A lysine set between a serine and a second lysine, in a loop of the target, was the landmark of this site. The target was a type II toxin-antitoxin system PemK/MazF family toxin from Mammaliicoccus, possibly a single domain of it, and the binder was an antibody Fv. Every structure and outcome here was predicted by computer, and none was measured experimentally.

Target sequence: MDLVNTPRDLINKIVYASFPYFDLKTNKKGYKLRPVLIIGAEKDCFECDLTMLPISTVSNKVNLHPIYDVNIGLLECPSLHSIYKEICYVRTHKQSTVYSKDIVTSKKFDDLSITYQEKLEEIKFKVSEFNKTLF

Starting Fv: VH: QVHLVQSGAEVKKPGASVKVSCKASGYTFTRADIHWVRQAPGQRLEWMGWIFPGSGETRYSQKFQDRVTITRDTSASTAYMELSSLRSEDTAVYYCALEFNEDGLLGLTIWGQGTMVTVSS VL: DIVMTQSPDSLAVSLGERATINCKSSQNIAEFGASLNNLAWYQQKPGQPPKLLFYWASQQASGVPDRFSGSGSGTDFTLTISSLQAEDVAVYYCHQDRSYPWTFGGGTKVEIK

Structure prediction before any mutation:
Amino acid sequence: MDLVNTPRDLINKIVYASFPYFDLKTNKKGYKLRPVLIIGAEKDCFECDLTMLPISTVSNKVNLHPIYDVNIGLLECPSLHSIYKEICYVRTHKQSTVYSKDIVTSKKFDDLSITYQEKLEEIKFKVSEFNKTLF
Amino acid sequence: QVHLVQSGAEVKKPGASVKVSCKASGYTFTRADIHWVRQAPGQRLEWMGWIFPGSGETRYSQKFQDRVTITRDTSASTAYMELSSLRSEDTAVYYCALEFNEDGLLGLTIWGQGTMVTVSS
Amino acid sequence: DIVMTQSPDSLAVSLGERATINCKSSQNIAEFGASLNNLAWYQQKPGQPPKLLFYWASQQASGVPDRFSGSGSGTDFTLTISSLQAEDVAVYYCHQDRSYPWTFGGGTKVEIK
């Protein structure tokens, strides 16, 4: 995969991020890798916080948002390297932060601005619309 | 059950080409990268390249880039590795291996049985 | 190219004893920011393809016995078998996937003493 030189190089990319967890049964620390869409960077240099949108199957469909969950699964976006589920969603109403040390940049990732430009514009629009509901 | 089945052993003369097949089953063919890794007798494993069957995108090790071509046939769930201008140093077992999109962050989890390619006069 | 250097080249260990295999990379193979290390361990028995044991240096692959552990960061990595069993006789390879071309170590042959 291409080198990442600055935090802004990650914008519009689907990457895997590491989320720590503690397994109470085994009393051991671990992590889970989850796909995220990077939409912003705190600084022009590493290490920094990145703004991301989570990508999830939304397994409990009661939680699925009819407006802000955008389908990016393999049925709609079959050329993505990072997505292996037939149906899954970019959650445009759930902006969050991930630290740059916790993302995978050396393996395959997707650049939506290259592979699925229309989907990326839909996601940007939904984020913009959701942001209008914030103070 | 996910598995990879490779084509049979080959004996080739120097200067020829070889094309090894790798038929995948038990998963959606476009979900995983297929890597090619070789091992000469008594030597370490050597990564040659990968293909993403969803798009046909490839990446090659610089060492092999002028001589290797990796392709796929999605309708047959089969990947191919072709190595041209063979030399005796190309005598090796050639493996295909899967890196699932998620499992690609977890290593090469499923390997084919290997294909012995012997290059001799 | 990142050179992966394993030590020792071969190791003879009594059943039930600890086996320790070291792998050193010629360059730092941590992800940007050093939280994740792009190192895997593979076990290979004669006439068989490799089997994945660990990824990201310390994360255990499915079906790998708990007597195996992986550790290390940056350039120095270790695979440990806490109590060697007969079925653990194999060659072990480390592998980096931080930078192309992805490269393997030279291997460490583990035998029963």
């Amino acid at each position: 995969m291409d080198l990442v030189n600055t935090p802004r190089d990650l914008i519009n990319k689907i990457v895997y991020a590491s989320f720590p967890y503690f397994d109470l049964k085994t009393n051991k620390k671990g992590y889970k890798l989850r796909p995220v869409l990077i939409i912003g960077a705190e600084k022009d240099c590493f290490e920094c916080d990145l703004t991301m949108l989570p990508i999830s199957t939304v397994s409990n469909k009661v939680n699925l948002h009819p407006i802000y969950d955008v389908n990016i699964g393999l049925l709609e976006c079959p050329s993505l390297h990072s997505i292996y589920k037939e149906i899954c969603y970019v959650r445009t109403h759930k902006q969050s932060t991930v630290y740059s040390k916790d993302i995978v940049t050396s393996k395959k990732f997707d650049d939506l601005s290259i592979t699925y430009q229309e989907k990326l514009e839909e996601i940007k629009f939904k984020v913009s619309e959701f942001n209008k509901t914030l103070f | 059950q996910v598995h990879l089945v490779q084509s049979g052993a080959e004996v080739k003369k120097p200067g020829a080409s070889v094309k090894v097949s790798c038929k995948a089953s038990g998963y959606t063919f476009t979900r995983a990268d297929i890597h090619w890794v070789r091992q000469a007798p008594g030597q370490r494993l050597e990564w040659m390249g990968w293909i993403f069957p969803g798009s046909g995108e490839t990446r090659y090790s610089q060492k092999f880039q002028d001589r290797v071509t990796i392709t796929r046939d999605t309708s047959a769930s089969t990947a191919y590795m072709e190595l041209s201008s063979l030399r005796s140093e190309d005598t090796a077992v050639y493996y295909c291996a899967l890196e699932f999109n998620e499992d690609g962050l977890l290593g090469l989890t499923i390997w084919g049985q290997g294909t012995m390619v012997t290059v001799s006069s | 190219d990142i050179v992966m250097t394993q030590s020792p080249d071969s190791l003879a260990v009594s059943l039930g004893e600890r086996a320790t295999i070291n792998c050193k990379s010629s360059q730092n193979i941590a992800e940007f920011g050093a939280s994740l290390n792009n190192l895997a361990w593979y076990q290979q028995k004669p006439g068989q393809p490799p089997k994945l044991l660990f990824y990201w240096a310390s994360q255990q692959a499915s079906g790998v016995p708990d007597r195996f552990s992986g550790s290390g960061s940056g350039t120095d990595f270790t695979l440990t078998i806490s109590s060697l069993q007969a079925e653990d006789v194999a060659v072990y390879y480390c592998h980096q996937d931080r930078s192309y071309p992805w490269t393997f170590g030279g291997g460490t042959k583990v035998e029963i003493k």

Numbering runs sequentially along each chain. At the start, that lysine, target K107, formed salt bridges with heavy E99 and light D97, while target K108 paired with heavy D33. Light E31 hydrogen-bonded to target T105 and S106, and heavy F52 rested against target H81.

## Mutant 1

Heavy A32G, heavy G54A and light F32N together ranked higher than the start and became the running best. In CDR-L1, the phenylalanine had leaned on target F46. The asparagine instead lay against target K101 and hydrogen-bonded to the backbone of I103, a plausible source of the gain, though not an isolated one. Heavy A54 only grazed target P78 and S79, and heavy 32 made no lasting contact either way.

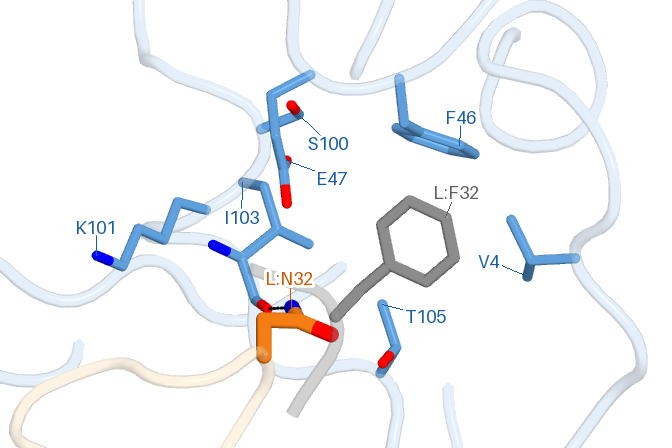
Light F32N near target F46, K101 and I103, with the old side chain gray, the new one orange and target residues blue. The close-ups each come from a single predicted structure, whose polar contacts are dashed; some don't hold up in repeat predictions, and the text doesn't count them.

## Mutant 2

With heavy W50V, heavy E99D and light N32D, the design ranked far worse than the running best. No reliable pose emerged. The swaps removed the ring lying against target K108, shortened the acid paired with K107, and replaced the amide bonded to the I103 backbone. Aspartate cannot donate a side-chain hydrogen bond as asparagine can, but any of these changes could have mattered.

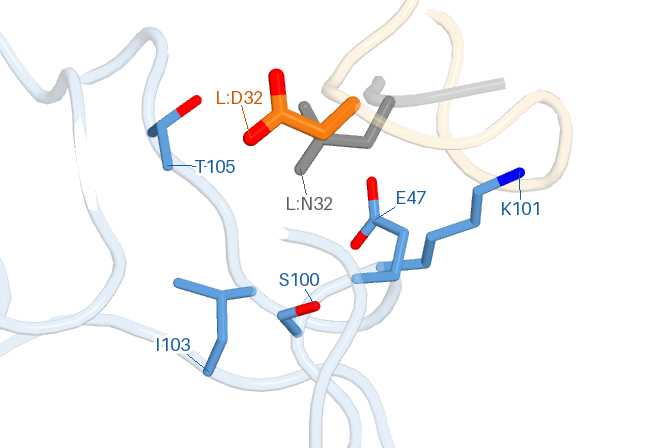
Light N32D with target E47, K101 and I103.

## Mutant 3

Heavy A54G and heavy G104N underperformed in silico. In CDR-H3, G104 had skimmed target Y16, whereas the asparagine hydrogen-bonded to the backbone of target L33. Restoring glycine at heavy 54 left just a faint touch on target S79. These contacts do not explain the decline, although glycine's flexibility may have suited CDR-H3.

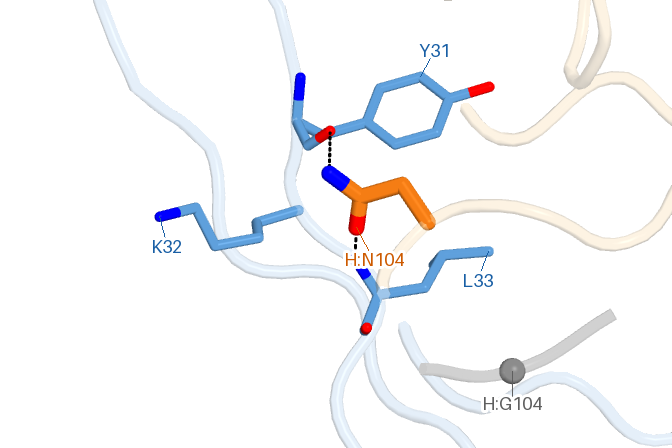
Heavy G104N near target Y31, K32 and L33, with the old binder laid onto the new pose.

## Mutant 4

The CDR-H2 pair heavy F52P and heavy E57K was expected to give a weaker binder. F52 had covered target L80 and H81, and E57 had brushed H81, but neither replacement kept a stable contact. Heavy W50 also left target K108. Losing the aromatic surface probably hurt, and a new positive charge near the target's lysines may have added to the cost.

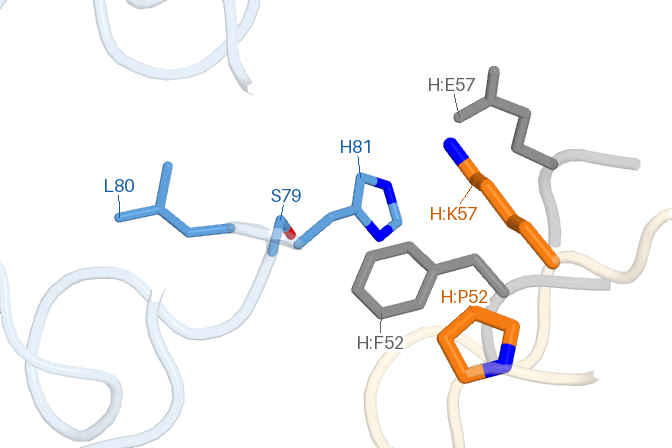
Heavy F52P and E57K beside target S79, L80 and H81.

## Mutant 5

A mutant carrying heavy G104R, light A34K and light L36F ranked lower. Light K34 made a salt bridge to target D102, where alanine had made no lasting contact. Light F36 lay against target L33 and V104, whereas leucine had met S18. Heavy R104 found no partner and lost glycine's slight touch on target Y16. The attractive new contacts may have been outweighed by an arginine that fitted CDR-H3 poorly.

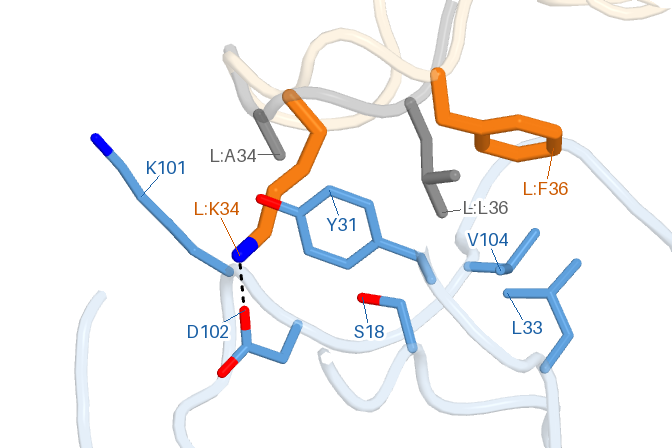
Light L36F and A34K among target S18, L33, D102 and V104.

## Mutant 6

Combining heavy N101R, light N32I and light S35A gave a design that ranked worse. The arginine kept the hydrogen bond to the backbone of target H81 but brought its positive charge close to K108, and heavy F52 came away from target L80 and H81. Light I32 exchanged the I103 backbone bond for nonpolar contact with target F46 and T105, while light 35 stayed marginal. Repulsion and the lost bond were both plausible costs.

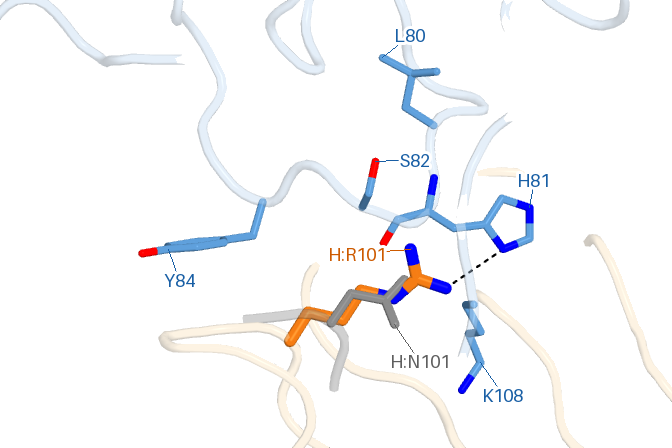
Heavy N101R near target H81 and K108.

## Mutant 7

Heavy G104D, heavy L105E and light G33A ranked far lower. The complex could not be placed with confidence. Previously, heavy L105 had lain along target K107, while heavy G104 and light G33 had skirted target Y16 and K101, respectively. The swaps created a run of acids from heavy 102 to 105 and removed two flexible glycines, which may have disturbed the loops despite the positive charges nearby.

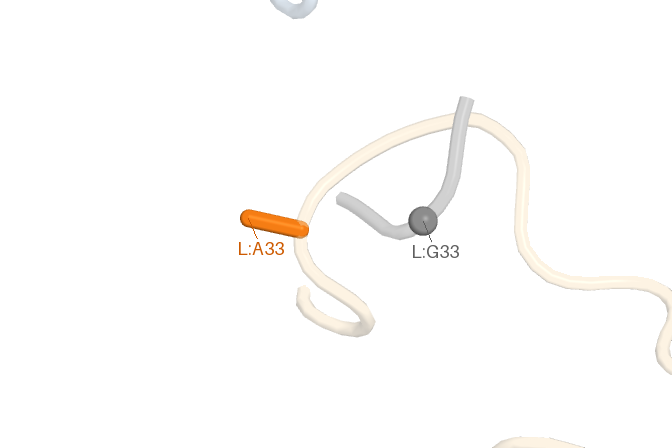
Light G33A, with no target residue close enough to be drawn.

## Mutant 8

Heavy S55T with light D97N outperformed the running best in silico and replaced it. Heavy 55 had no steady contact before or after. In CDR-L3, N97 gave up the salt bridge to target K107 but stayed against it and hydrogen-bonded through its own backbone. Heavy E99 also lost its bridge to that lysine, light N38 gained a hydrogen bond to it, and heavy L106 took over from L105 alongside it. Neutral partners therefore seemed sufficient for K107, though neither swap was tested alone.

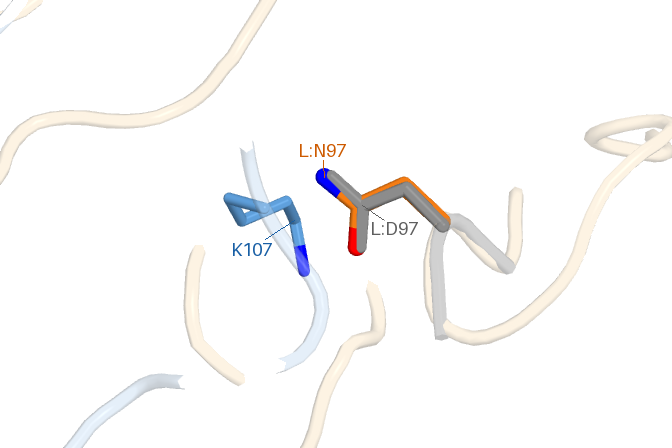
Light D97N beside target K107.

## Mutant 9

After heavy D33Q and light Q59M, the ranking was about the same, so the running best stood. Heavy 33 traded its salt bridge with target K108 for a hydrogen bond to H81, and heavy E57 picked up K108, perhaps compensating. Light M59 lay against target Y31 as glutamine had, suggesting that either long side chain could cover the ring.

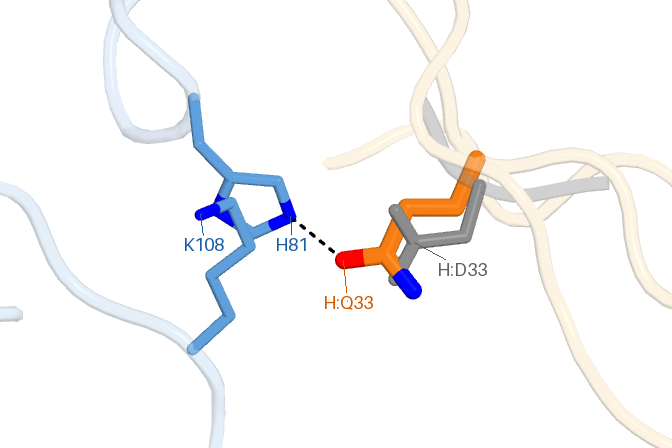
Heavy D33Q with target H81 and K108.

## Mutant 10

Light N32Y and light L36N were predicted to make a much weaker binder. The bulky tyrosine lost the bond to the target I103 backbone and only grazed F46, E47, S100 and K101. Leucine had filled the strand surface formed by target S18, Y31 and L33, whereas asparagine merely hydrogen-bonded to S18. That bond was probably a poor substitute for nonpolar coverage.

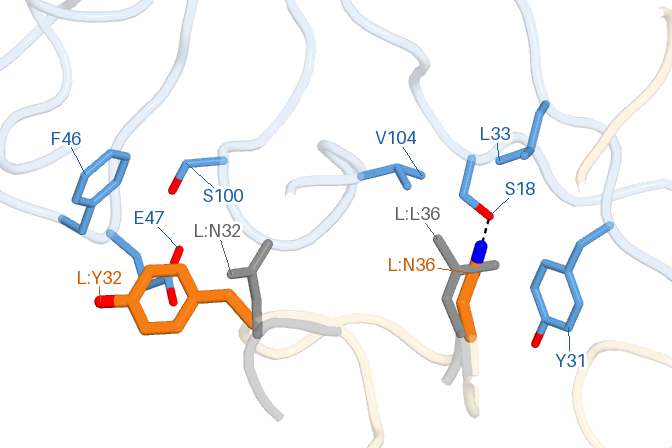
Light N32Y and L36N among target S18, Y31, L33 and F46.

## Mutant 11

Heavy R59Y and heavy E102T left the ranking essentially level and were not kept. Heavy 59 lost only a glancing contact with target M1. Threonine sat against target Y84 as glutamate had, so the charge there appeared dispensable. The salt bridge to target K108 again passed from heavy D33 to E57.

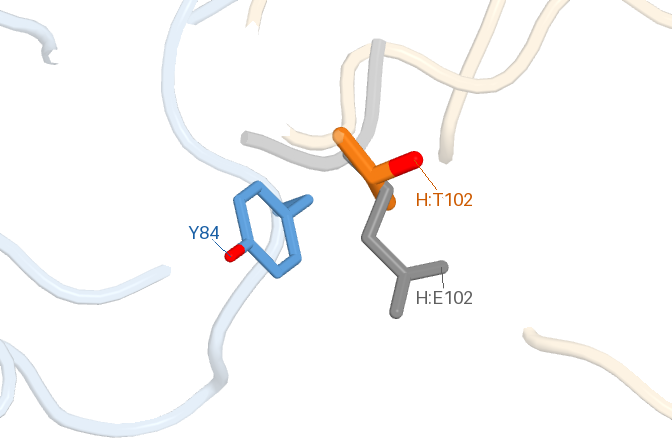
Heavy E102T against target Y84.

## Mutant 12

The set heavy E57P, heavy N101D and light E31N ranked much worse. Light E31 had hydrogen-bonded to both backbone and side chain of target T105 and S106. The shorter, neutral N31 bonded to T105 and the I103 backbone but lost S106. Heavy D101 left target Y16 and just reached Y84, while heavy P57 lost a faint contact with K108. The pose shifted and heavy D103 released target Y84, so the cost may have been spread widely.

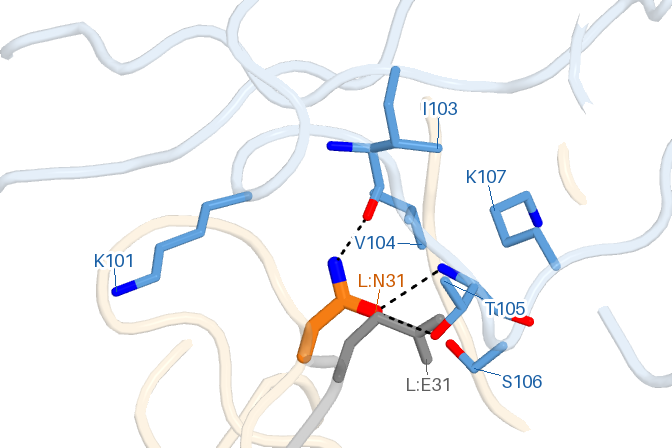
Light E31N along target I103 to K107.

## Mutant 13

Light E31T, N97Y and Y100F underperformed by a wide margin in silico. T31 still touched target V104 but made none of glutamate's hydrogen bonds, presumably for lack of reach and charge. Y97 lost hold of target K107 and only skimmed S106, and light 100 had no stable contact in either form. The return of the salt bridge between heavy E99 and target K107 did not rescue the design.

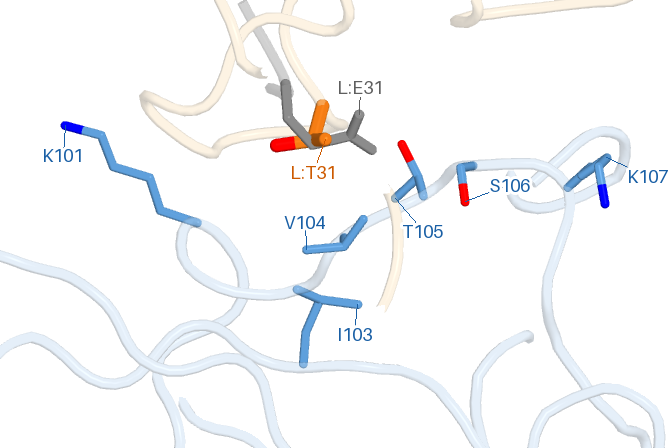
Light E31T near target V104, T105 and S106.

## Mutant 14

Swapping in heavy E102Q, heavy G104N and light E31D lowered the ranking. Light D31 kept target V104 and the bonds to S106 but lost T105, consistent with an acid one carbon too short. Heavy Q102 stayed against target Y84 and added hydrogen bonds to it and to Y16, but heavy D103 lost Y84. Heavy 104 went from grazing target Y16 and L33 to grazing H81.

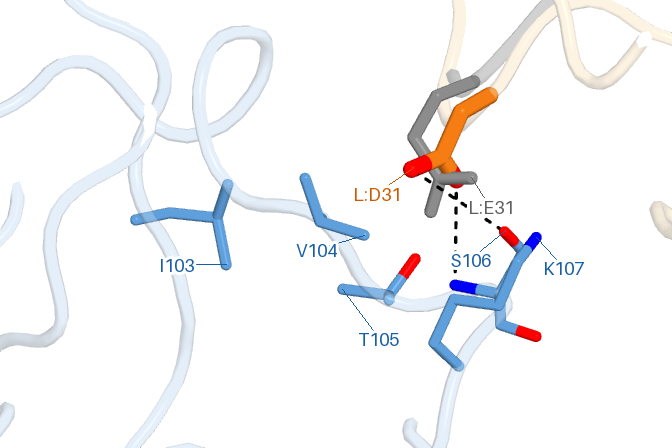
Light E31D beside target V104, T105 and S106.

## The final design and what the target wanted

Mutant 8 was the best design overall. It carried heavy A32G, G54A and S55T with light F32N and D97N, and ranked far higher than the start, with a moderately confident predicted interface.

Final Fv: VH: QVHLVQSGAEVKKPGASVKVSCKASGYTFTRGDIHWVRQAPGQRLEWMGWIFPATGETRYSQKFQDRVTITRDTSASTAYMELSSLRSEDTAVYYCALEFNEDGLLGLTIWGQGTMVTVSS VL: DIVMTQSPDSLAVSLGERATINCKSSQNIAENGASLNNLAWYQQKPGQPPKLLFYWASQQASGVPDRFSGSGSGTDFTLTISSLQAEDVAVYYCHQNRSYPWTFGGGTKVEIK

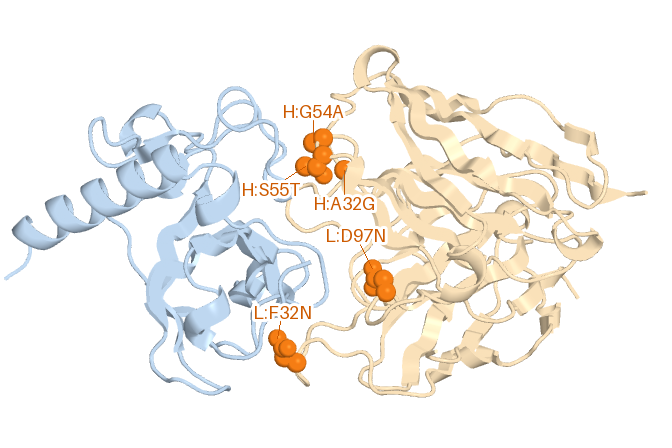
The final complex, with the target pale blue, the binder pale orange and side chains that differ from the start as orange spheres.

Because swaps always came in groups, the preferences at single positions are inferences. The predictions favored a polar grip on the target loop from I103 to K107: a long acid at light 31 for T105 and S106, a small amide at light 32 for the I103 backbone, and neutral hydrogen-bond partners at light 38 and 97 for K107. Target K108 was served by the ring of heavy W50 and a nearby acid, either heavy D33 or E57.

Around that loop, they favored nonpolar cover, with light L36 and W56 over the patch of target S18, Y31, L33 and V104, and heavy F52 over S79 to H81. Heavy D103 held target Y84, while heavy 102 and light 59 tolerated substitution.

The predictions disfavored designs that shortened light E31, replaced light N32 or L36, stripped the CDR-H2 aromatics, put positive charge near target K108, or added any tested side chain at heavy G104. A new salt bridge or hydrogen bond was often not enough to offset such changes.